Mutating an antibody Fv against a bacterial 4Fe-4S ferredoxin

The site on this bacterial 4Fe-4S ferredoxin poses a mixed chemical problem. Its short helices and loops present nonpolar side chains and cysteines right beside lysine and arginine, so a binder has to deal with greasy surface and positive charge together. All structures and binding outcomes here are computational predictions, not laboratory measurements.

Target: MAKGKSVTHVINRDWCKGCGICVHFCPKQVLELDSDEKAVAARPEDCIACKLCEIRCPDLAIEIQIEKEGE

Starting Fv: VH: EVQLVESGGGLVQPGGSLRLSCAASGFTFKNSVMHWVRQAPGKGLEWVGLIYPGGGYAIYDPKFQDRATISADNSKNTAYLQMNSLRAEDTAVYYCAREQRIAVDYWGQGTLVTVSS VL: DIQMTQSPSSLSASVGDRVTITCRASRDIYDLLNWYQQKPGKAPKVLIYYADKLEEGVPSRFSGSGSGTDYTLTISSLQPEDFATYYCLQYGSRLPTFGQGTKVEIK

Modelled complex:
Amino acid sequence: MAKGKSVTHVINRDWCKGCGICVHFCPKQVLELDSDEKAVAARPEDCIACKLCEIRCPDLAIEIQIEKEGE
Amino acid sequence: EVQLVESGGGLVQPGGSLRLSCAASGFTFKNSVMHWVRQAPGKGLEWVGLIYPGGGYAIYDPKFQDRATISADNSKNTAYLQMNSLRAEDTAVYYCAREQRIAVDYWGQGTLVTVSS
Amino acid sequence: DIQMTQSPSSLSASVGDRVTITCRASRDIYDLLNWYQQKPGKAPKVLIYYADKLEEGVPSRFSGSGSGTDYTLTISSLQPEDFATYYCLQYGSRLPTFGQGTKVEIK
Repeated sequence: MAKGKSVTHVINRDWCKGCGICVHFCPKQVLELDSDEKAVAARPEDCIACKLCEIRCPDLAIEIQIEKEGE
Repeated sequence: EVQLVESGGGLVQPGGSLRLSCAASGFTFKNSVMHWVRQAPGKGLEWVGLIYPGGGYAIYDPKFQDRATISADNSKNTAYLQMNSLRAEDTAVYYCAREQRIAVDYWGQGTLVTVSS
Repeated sequence: DIQMTQSPSSLSASVGDRVTITCRASRDIYDLLNWYQQKPGKAPKVLIYYADKLEEGVPSRFSGSGSGTDYTLTISSLQPEDFATYYCLQYGSRLPTFGQGTKVEIK
């Protein structure tokens, strides 16, 4: 992991209201709504770190943490 | 085939109000984001706001926030832009546009709003 | 919020020329940038989305590149039908913004 990017999806389940915007706009279909209608990163390995889900979340419930492993 | 048809434009006096409509067909309206964009004669494109009809969530450029309301009616597959306190500088063609899969990929042909005394 | 600086505001070029148009954002927009073509009297048409993805049906002479704050639209061999105004749109912030446009004129 000394090179490349590492992405962590931090989802505050108490804040998420299940609107689904992040699910519909993820270009790699990383996110789903679980049985409680809360966003989860179902396929985090497919994430391209675009931050669209964080940017568009009306509940401020999603944070994308990007760790760049430099040379 | 995807269609977006804007309507409700026309001539209005300063201080007046209009409600523009964007009737959509050929896709699942509630699963998309609908944008409103305007273009004054001879000028560039200016983003007005958006709505996610499935969640009823709207965002506005702050310069329109106090006099614009974006809404949607999922039973009619229609997005609306209500504008109040119109000024001459609001004269523009108003477009609606669909966003799907990370792209604003389809635009209507626009409706002209002219604000003139 | 994010300022988009698009350059040049206009250019003239000959058929067959390579044309480049740039957009610079005031901060990182995470590749969330589209390029549009607009011909007089018509609605804009998407050419490139997510910085470098070619929209279906768009000729391969159009390409997008860049990252972070600096993005480029390239037309590898300009054609007569490419006379138009081009806009970038950033959506890497809560408030999407357009560049001011580049008018491309054929010599």

Numbering is sequential along each chain, and binder residues are marked VH or VL. At the outset, VH N31, V33, Y52 and Y57 rest against target H24, F25, I21 and P58 respectively, while VH E99 forms a salt bridge with target R56. VL Y30, L32 and Y50 cover target I48, C50, K51 and L52, and VL R94 hydrogen-bonds to the backbone of target I55 and C57. Each step mutates the current lead, the best design so far.

The first step is VL Y91->F in CDR-L3. Its predicted status is affinity retained, and the lead stays as it is. The tyrosine only grazes target L52 and R56, and the phenylalanine does much the same while also brushing target I55. The hydroxyl appears to contribute little.

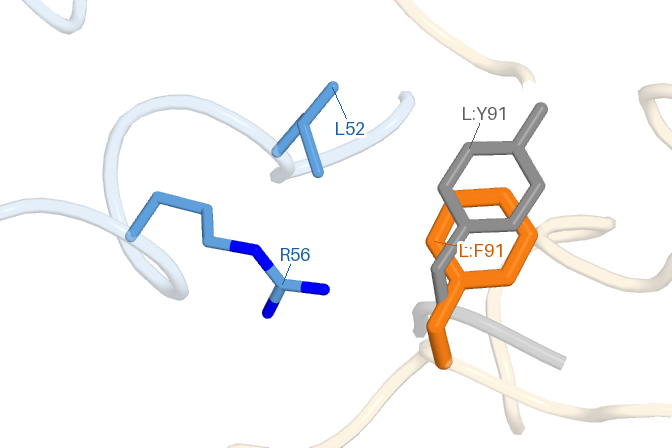
VL Y91->F near target L52 and R56, with the old side chain gray, the new one orange and target residues blue. In every panel, a dashed line is a polar contact in that particular model; only those that persist from model to model count as bonds in the text.

After VH Y57->E, VH I102->V and VL Y30->F, the binder is expected to lose affinity relative to the current lead. The variant cannot be placed reliably, so its contacts are unknown. In the lead, VH Y57 lies on target P58, VH I102 skims target P27 and L52, and VL Y30 leans on target K51. Glutamate would be a poor substitute for a ring against proline, but the three mutations cannot be separated, and all are dropped.

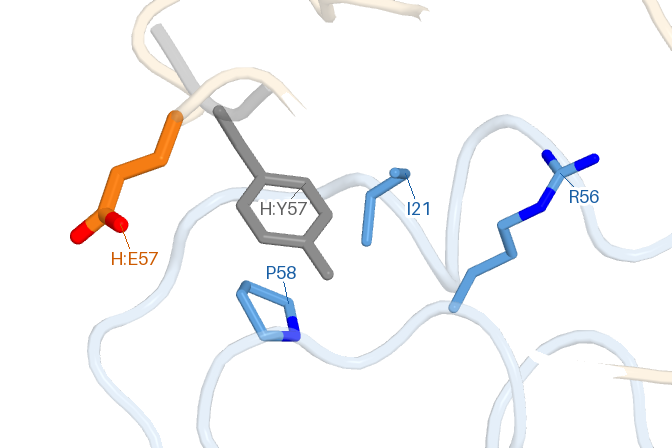
VH Y57->E, laid onto the earlier design's pose, with target I21, R56 and P58.

The VH V33->D mutant, altered in CDR-H1, looks like a step backward in predicted affinity and is set aside. Valine sits against target F25, whereas the aspartate variant has no dependable pose. The likely cost is burying a carboxylate beside an aromatic ring, which strips away its water without supplying a partner.

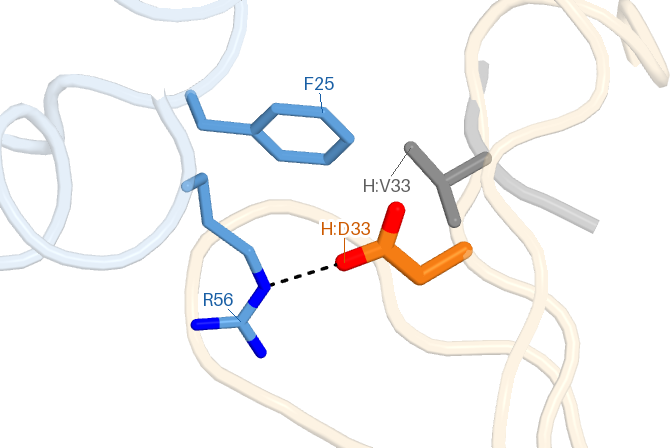
VH V33->D with target F25 and R56.

For VH G55->V with VH I102->L, the computed status is improved affinity, and this becomes the current lead. The CDR-H2 glycine has no steady contact, but valine reaches target I21. In CDR-H3, leucine settles onto target P27 and L52, which isoleucine only skims, and VL Y91 now presses on target L52 too. Either mutation could help by covering nonpolar surface more closely.

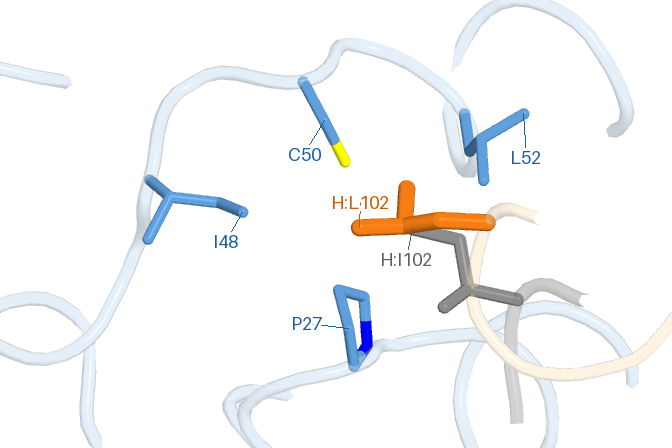
VH I102->L with target P27, I48, C50 and L52.

After VH Y52->F in CDR-H2, the binder is predicted to gain affinity, and the mutation is carried forward. Both rings lie against target I21, F25 and R56, so the contacts do not explain the gain. Possibly the hydroxyl is costly to bury in this largely nonpolar spot.

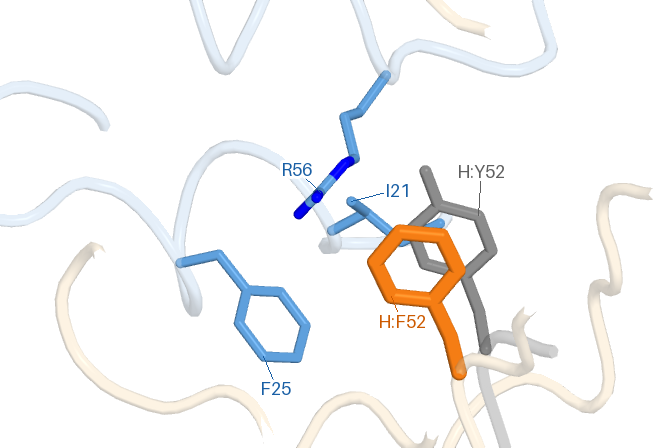
VH Y52->F with target I21, F25 and R56.

The mutant combining VH F52->L, VH E99->D and VL Y91->I looks like a large step backward in modelled affinity, and the lead stands. No trustworthy pose emerges. Leucine lacks the flat face that VH F52 offers target I21, F25 and R56, and aspartate, a carbon shorter than glutamate, may not reach target R56. VL 91 trades a lightly touching ring for a branched side chain. Any of these could contribute.

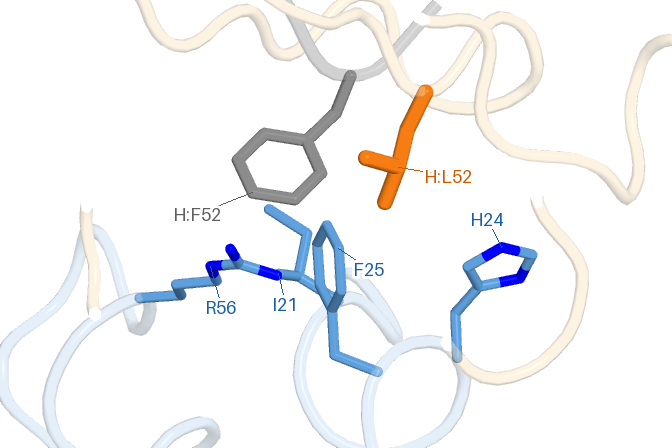
VH F52->L with target I21, H24, F25 and R56.

For VL S93->I with VL R94->K, both in CDR-L3, the predicted status is diminished affinity, and neither is kept. Arginine lies along target I55 and hydrogen-bonds to its backbone, while lysine merely brushes it. VL 93 exchanges a faint contact with target I55 for one with C50. The whole pose shifts: VH Y57 and I59 move onto target R56, but VH N31, VH V55 and VL Y30 lose hold of target H24, I21 and K51. Losing the arginine's anchoring may be what lets the binder slide.

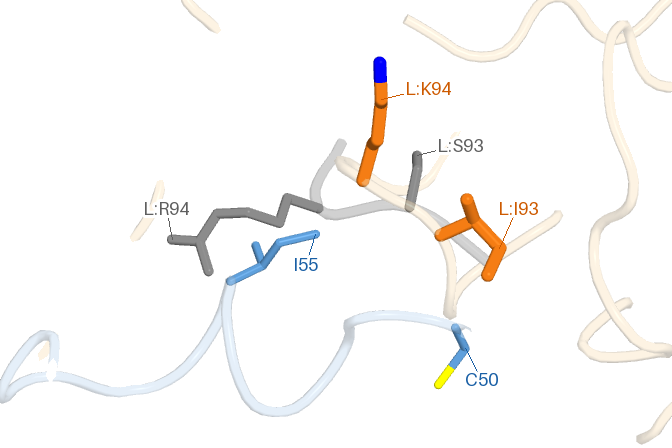
VL R94->K and S93->I, with the old binder laid onto the new pose, beside target C50 and I55.

After VH G54->L and VH R101->P, the binder is expected to gain affinity, and the pair enters the lead. Neither original residue holds a steady contact. Now leucine in CDR-H2 meets target H24 and proline in CDR-H3 meets target P27, although VL R94 loses its packing against target I55. The added nonpolar contact plausibly outweighs that loss, and removing an arginine near a basic site may also help.

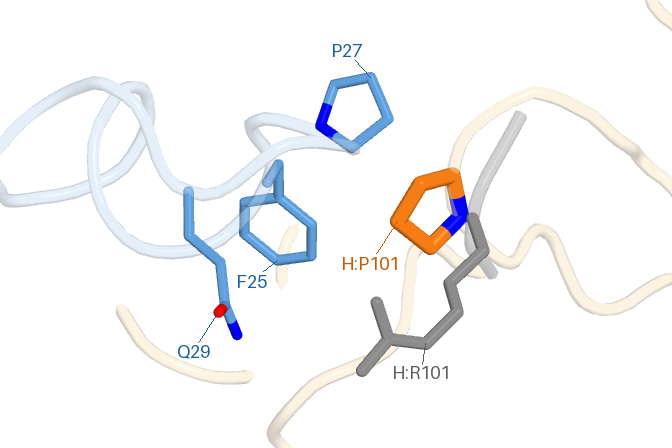
VH R101->P with target F25, P27 and Q29.

The mutant with VH V33->A and VL K53->N looks like a wash in predicted affinity, so the lead is unchanged. Alanine still touches target F25, VH E99 and P101 close in on the same ring, and VH V55 picks up target C19. VL 53 has no steady contact in either form. Set beside the aspartate result, this suggests that VH 33 tolerates a smaller side chain better than a negative charge.

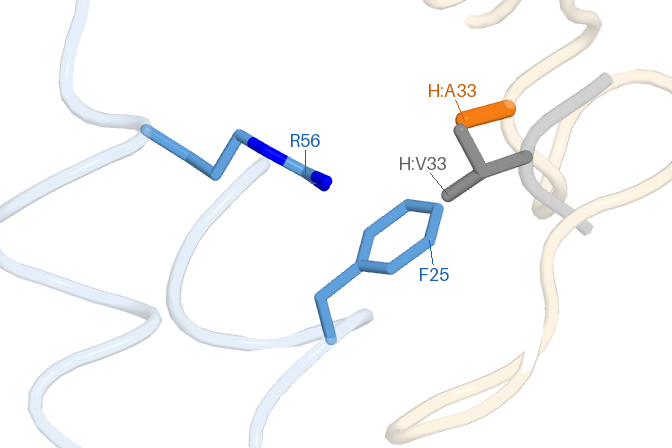
VH V33->A with target F25 and R56.

For VL Y50->H with VL Y91->K, the modelled status is diminished affinity, and both are discarded. The CDR-L2 tyrosine covers target I48 and C50, but the smaller histidine only grazes I48. Lysine at VL 91 places a positive charge close to target R56. Lost packing and repulsion are both credible causes.

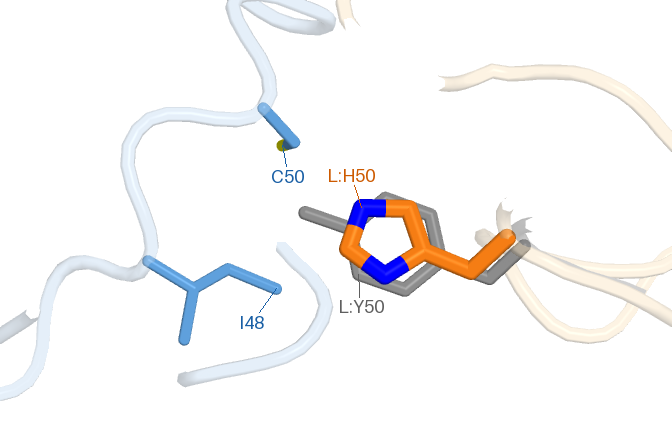
VL Y50->H with target I48 and C50.

After VH Y57->W and VL Y30->F, the binder is predicted to stay at parity with the current lead, which remains in place. Tryptophan contacts target I21 and P58 as tyrosine does, and phenylalanine keeps target K51. New contacts from VH V55 to target C19 and VH P101 to target F25 bring no evident benefit. Both mutated positions seem to accept another aromatic ring, which makes VL Y30->F a less likely cause of the loss in step two.

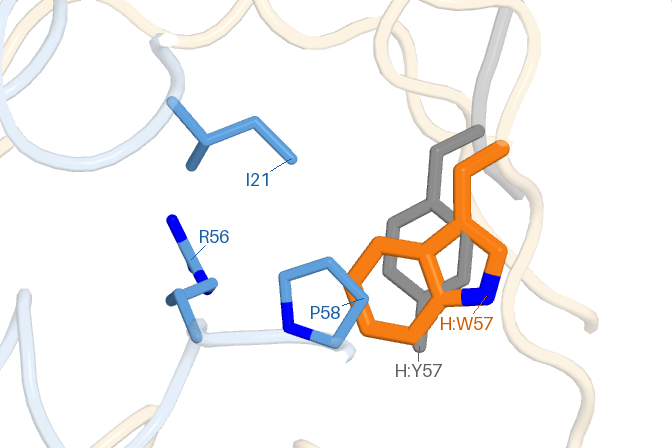
VH Y57->W with target I21, R56 and P58.

The mutant carrying VH S32->F, VH E99->W and VL G92->F looks like a major step backward in computed affinity and is dropped. Its position on the target is uncertain. Tryptophan cannot make the salt bridge with target R56, and the phenylalanines replace tiny residues that just skim target F25 and I55. Crowding and the lost charge pair may both matter.

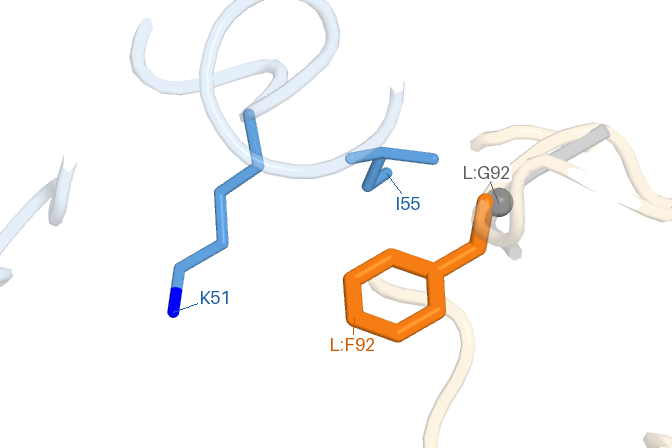
VL G92->F, laid onto the earlier design's pose, with target K51 and I55.

For VH F29->I, VL Y91->L and VL P96->L, the predicted status is improved affinity, and all three join the lead. VH 29 has no steady target contact before or after. VL L91 keeps light contact with target L52 and I55, and both new leucines brush target R56. Elsewhere, VH V55 gains target C19 and VH P101 gains target F25, while VH Y57 leaves target I21. The same gains appear in steps that change nothing overall, so the contacts leave this result largely unexplained.

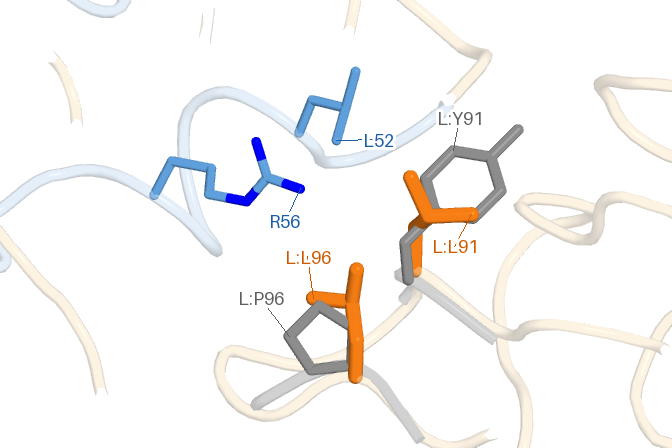
VL Y91->L and P96->L with target L52 and R56.

After VH N31->Q, VH Y57->R and VL Y50->I, the binder is expected to suffer a large loss of affinity, and the lead holds. Glutamine reaches target H24 where asparagine only grazes F25, and arginine keeps target P58 while adding a salt bridge to target D59. However, isoleucine gives up both the tyrosine's hydrogen bond to the target I48 backbone and its cover of I48 and C50. VH F52 also slips off target F25. The lost tyrosine is a reasonable suspect, and an exposed salt bridge often repays little because water competes for both charges.

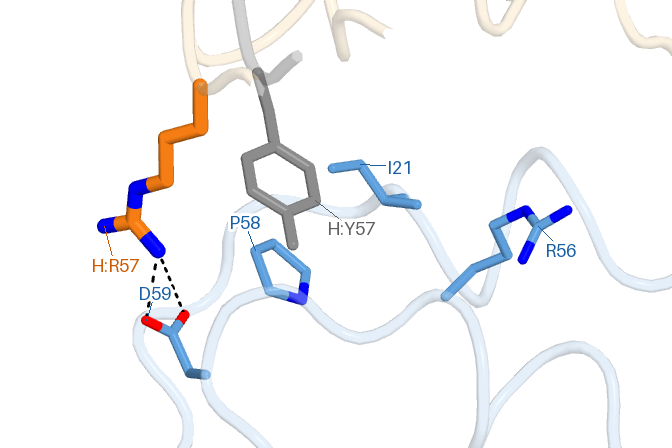
VH Y57->R with target I21, R56, P58 and D59.

The mutant with VH Y57->W, VL D31->N and VL R94->N looks like a large step backward in predicted affinity and is not kept. The contacts do not account for this. Tryptophan adds target I21 to P58, VL 31 remains without steady contact, and VL N94 stays against target I55 while hydrogen-bonding to its backbone and to target R56. Since the tryptophan is tolerated in an earlier lead, suspicion falls more on the VL mutations.

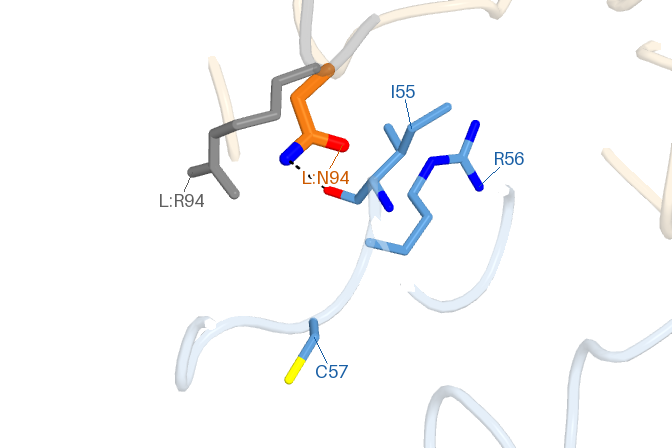
VL R94->N with target I55, R56 and C57.

For VL G92->W in CDR-L3, the computed status is greatly diminished affinity, and the glycine stays. Where glycine skims target I55, tryptophan presses on both K51 and I55. VH L102 gains target I48, but VL Y50 loses target C50. The bulky ring may disturb the surrounding fit, or the loop may need glycine's backbone freedom. Either reading agrees with the earlier variant containing VL G92->F.

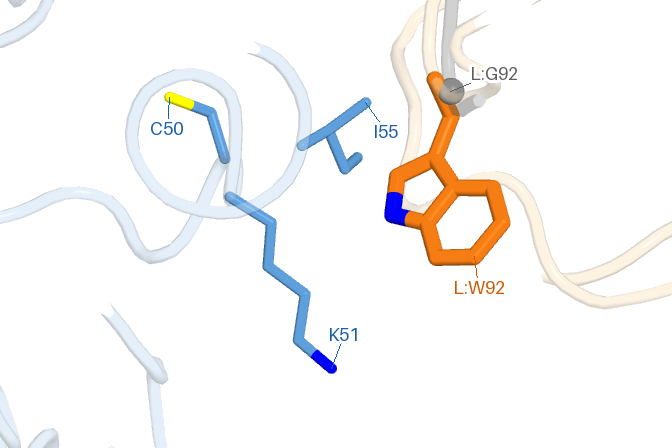
VL G92->W with target C50, K51 and I55.

The best design is the lead from step thirteen, predicted to bind far better than the start, with a confidently modelled interface. It carries VH F29->I, Y52->F, G54->L, G55->V, R101->P and I102->L, together with VL Y91->L and P96->L.

Final Fv: VH: EVQLVESGGGLVQPGGSLRLSCAASGFTIKNSVMHWVRQAPGKGLEWVGLIFPLVGYAIYDPKFQDRATISADNSKNTAYLQMNSLRAEDTAVYYCAREQPLAVDYWGQGTLVTVSS VL: DIQMTQSPSSLSASVGDRVTITCRASRDIYDLLNWYQQKPGKAPKVLIYYADKLEEGVPSRFSGSGSGTDYTLTISSLQPEDFATYYCLQLGSRLLTFGQGTKVEIK

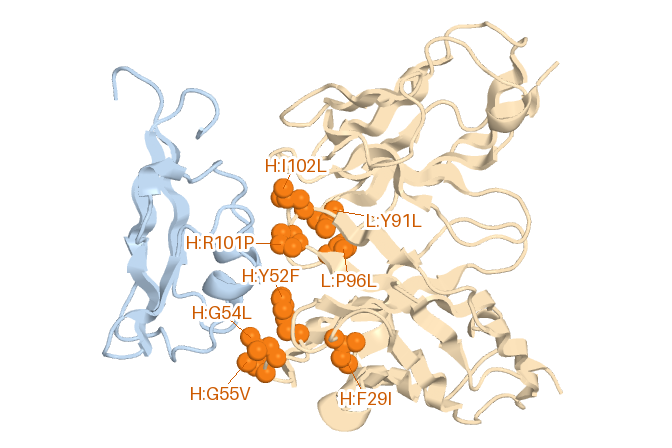
The final complex, with the target pale blue, the binder pale orange and side chains that differ from the start as orange spheres.

The predictions favor broad nonpolar cover of this site around a single salt bridge, from VH E99 to target R56. Phenylalanine is preferred at VH 52, against target I21, F25 and R56, with a small nonpolar residue at VH 33 beside F25. VH L54, V55, P101 and L102, introduced in pairs, extend that cover over target C19, I21, H24, F25, P27 and C50. Aromatic rings suit VH 57 on target P58 and VL 30 on target K51, while VL L32 and Y50 hold the surface around target C50 and I48.

The predictions argue most directly against aspartate at VH 33 and bulk at VL 92. On evidence from combined mutations only, they also discourage charge at VH 57, lysine at VL 91, and replacing VH E99, VL Y50 or the VL R94 that lies along target I55. Extra contacts alone are no assurance of better predicted binding.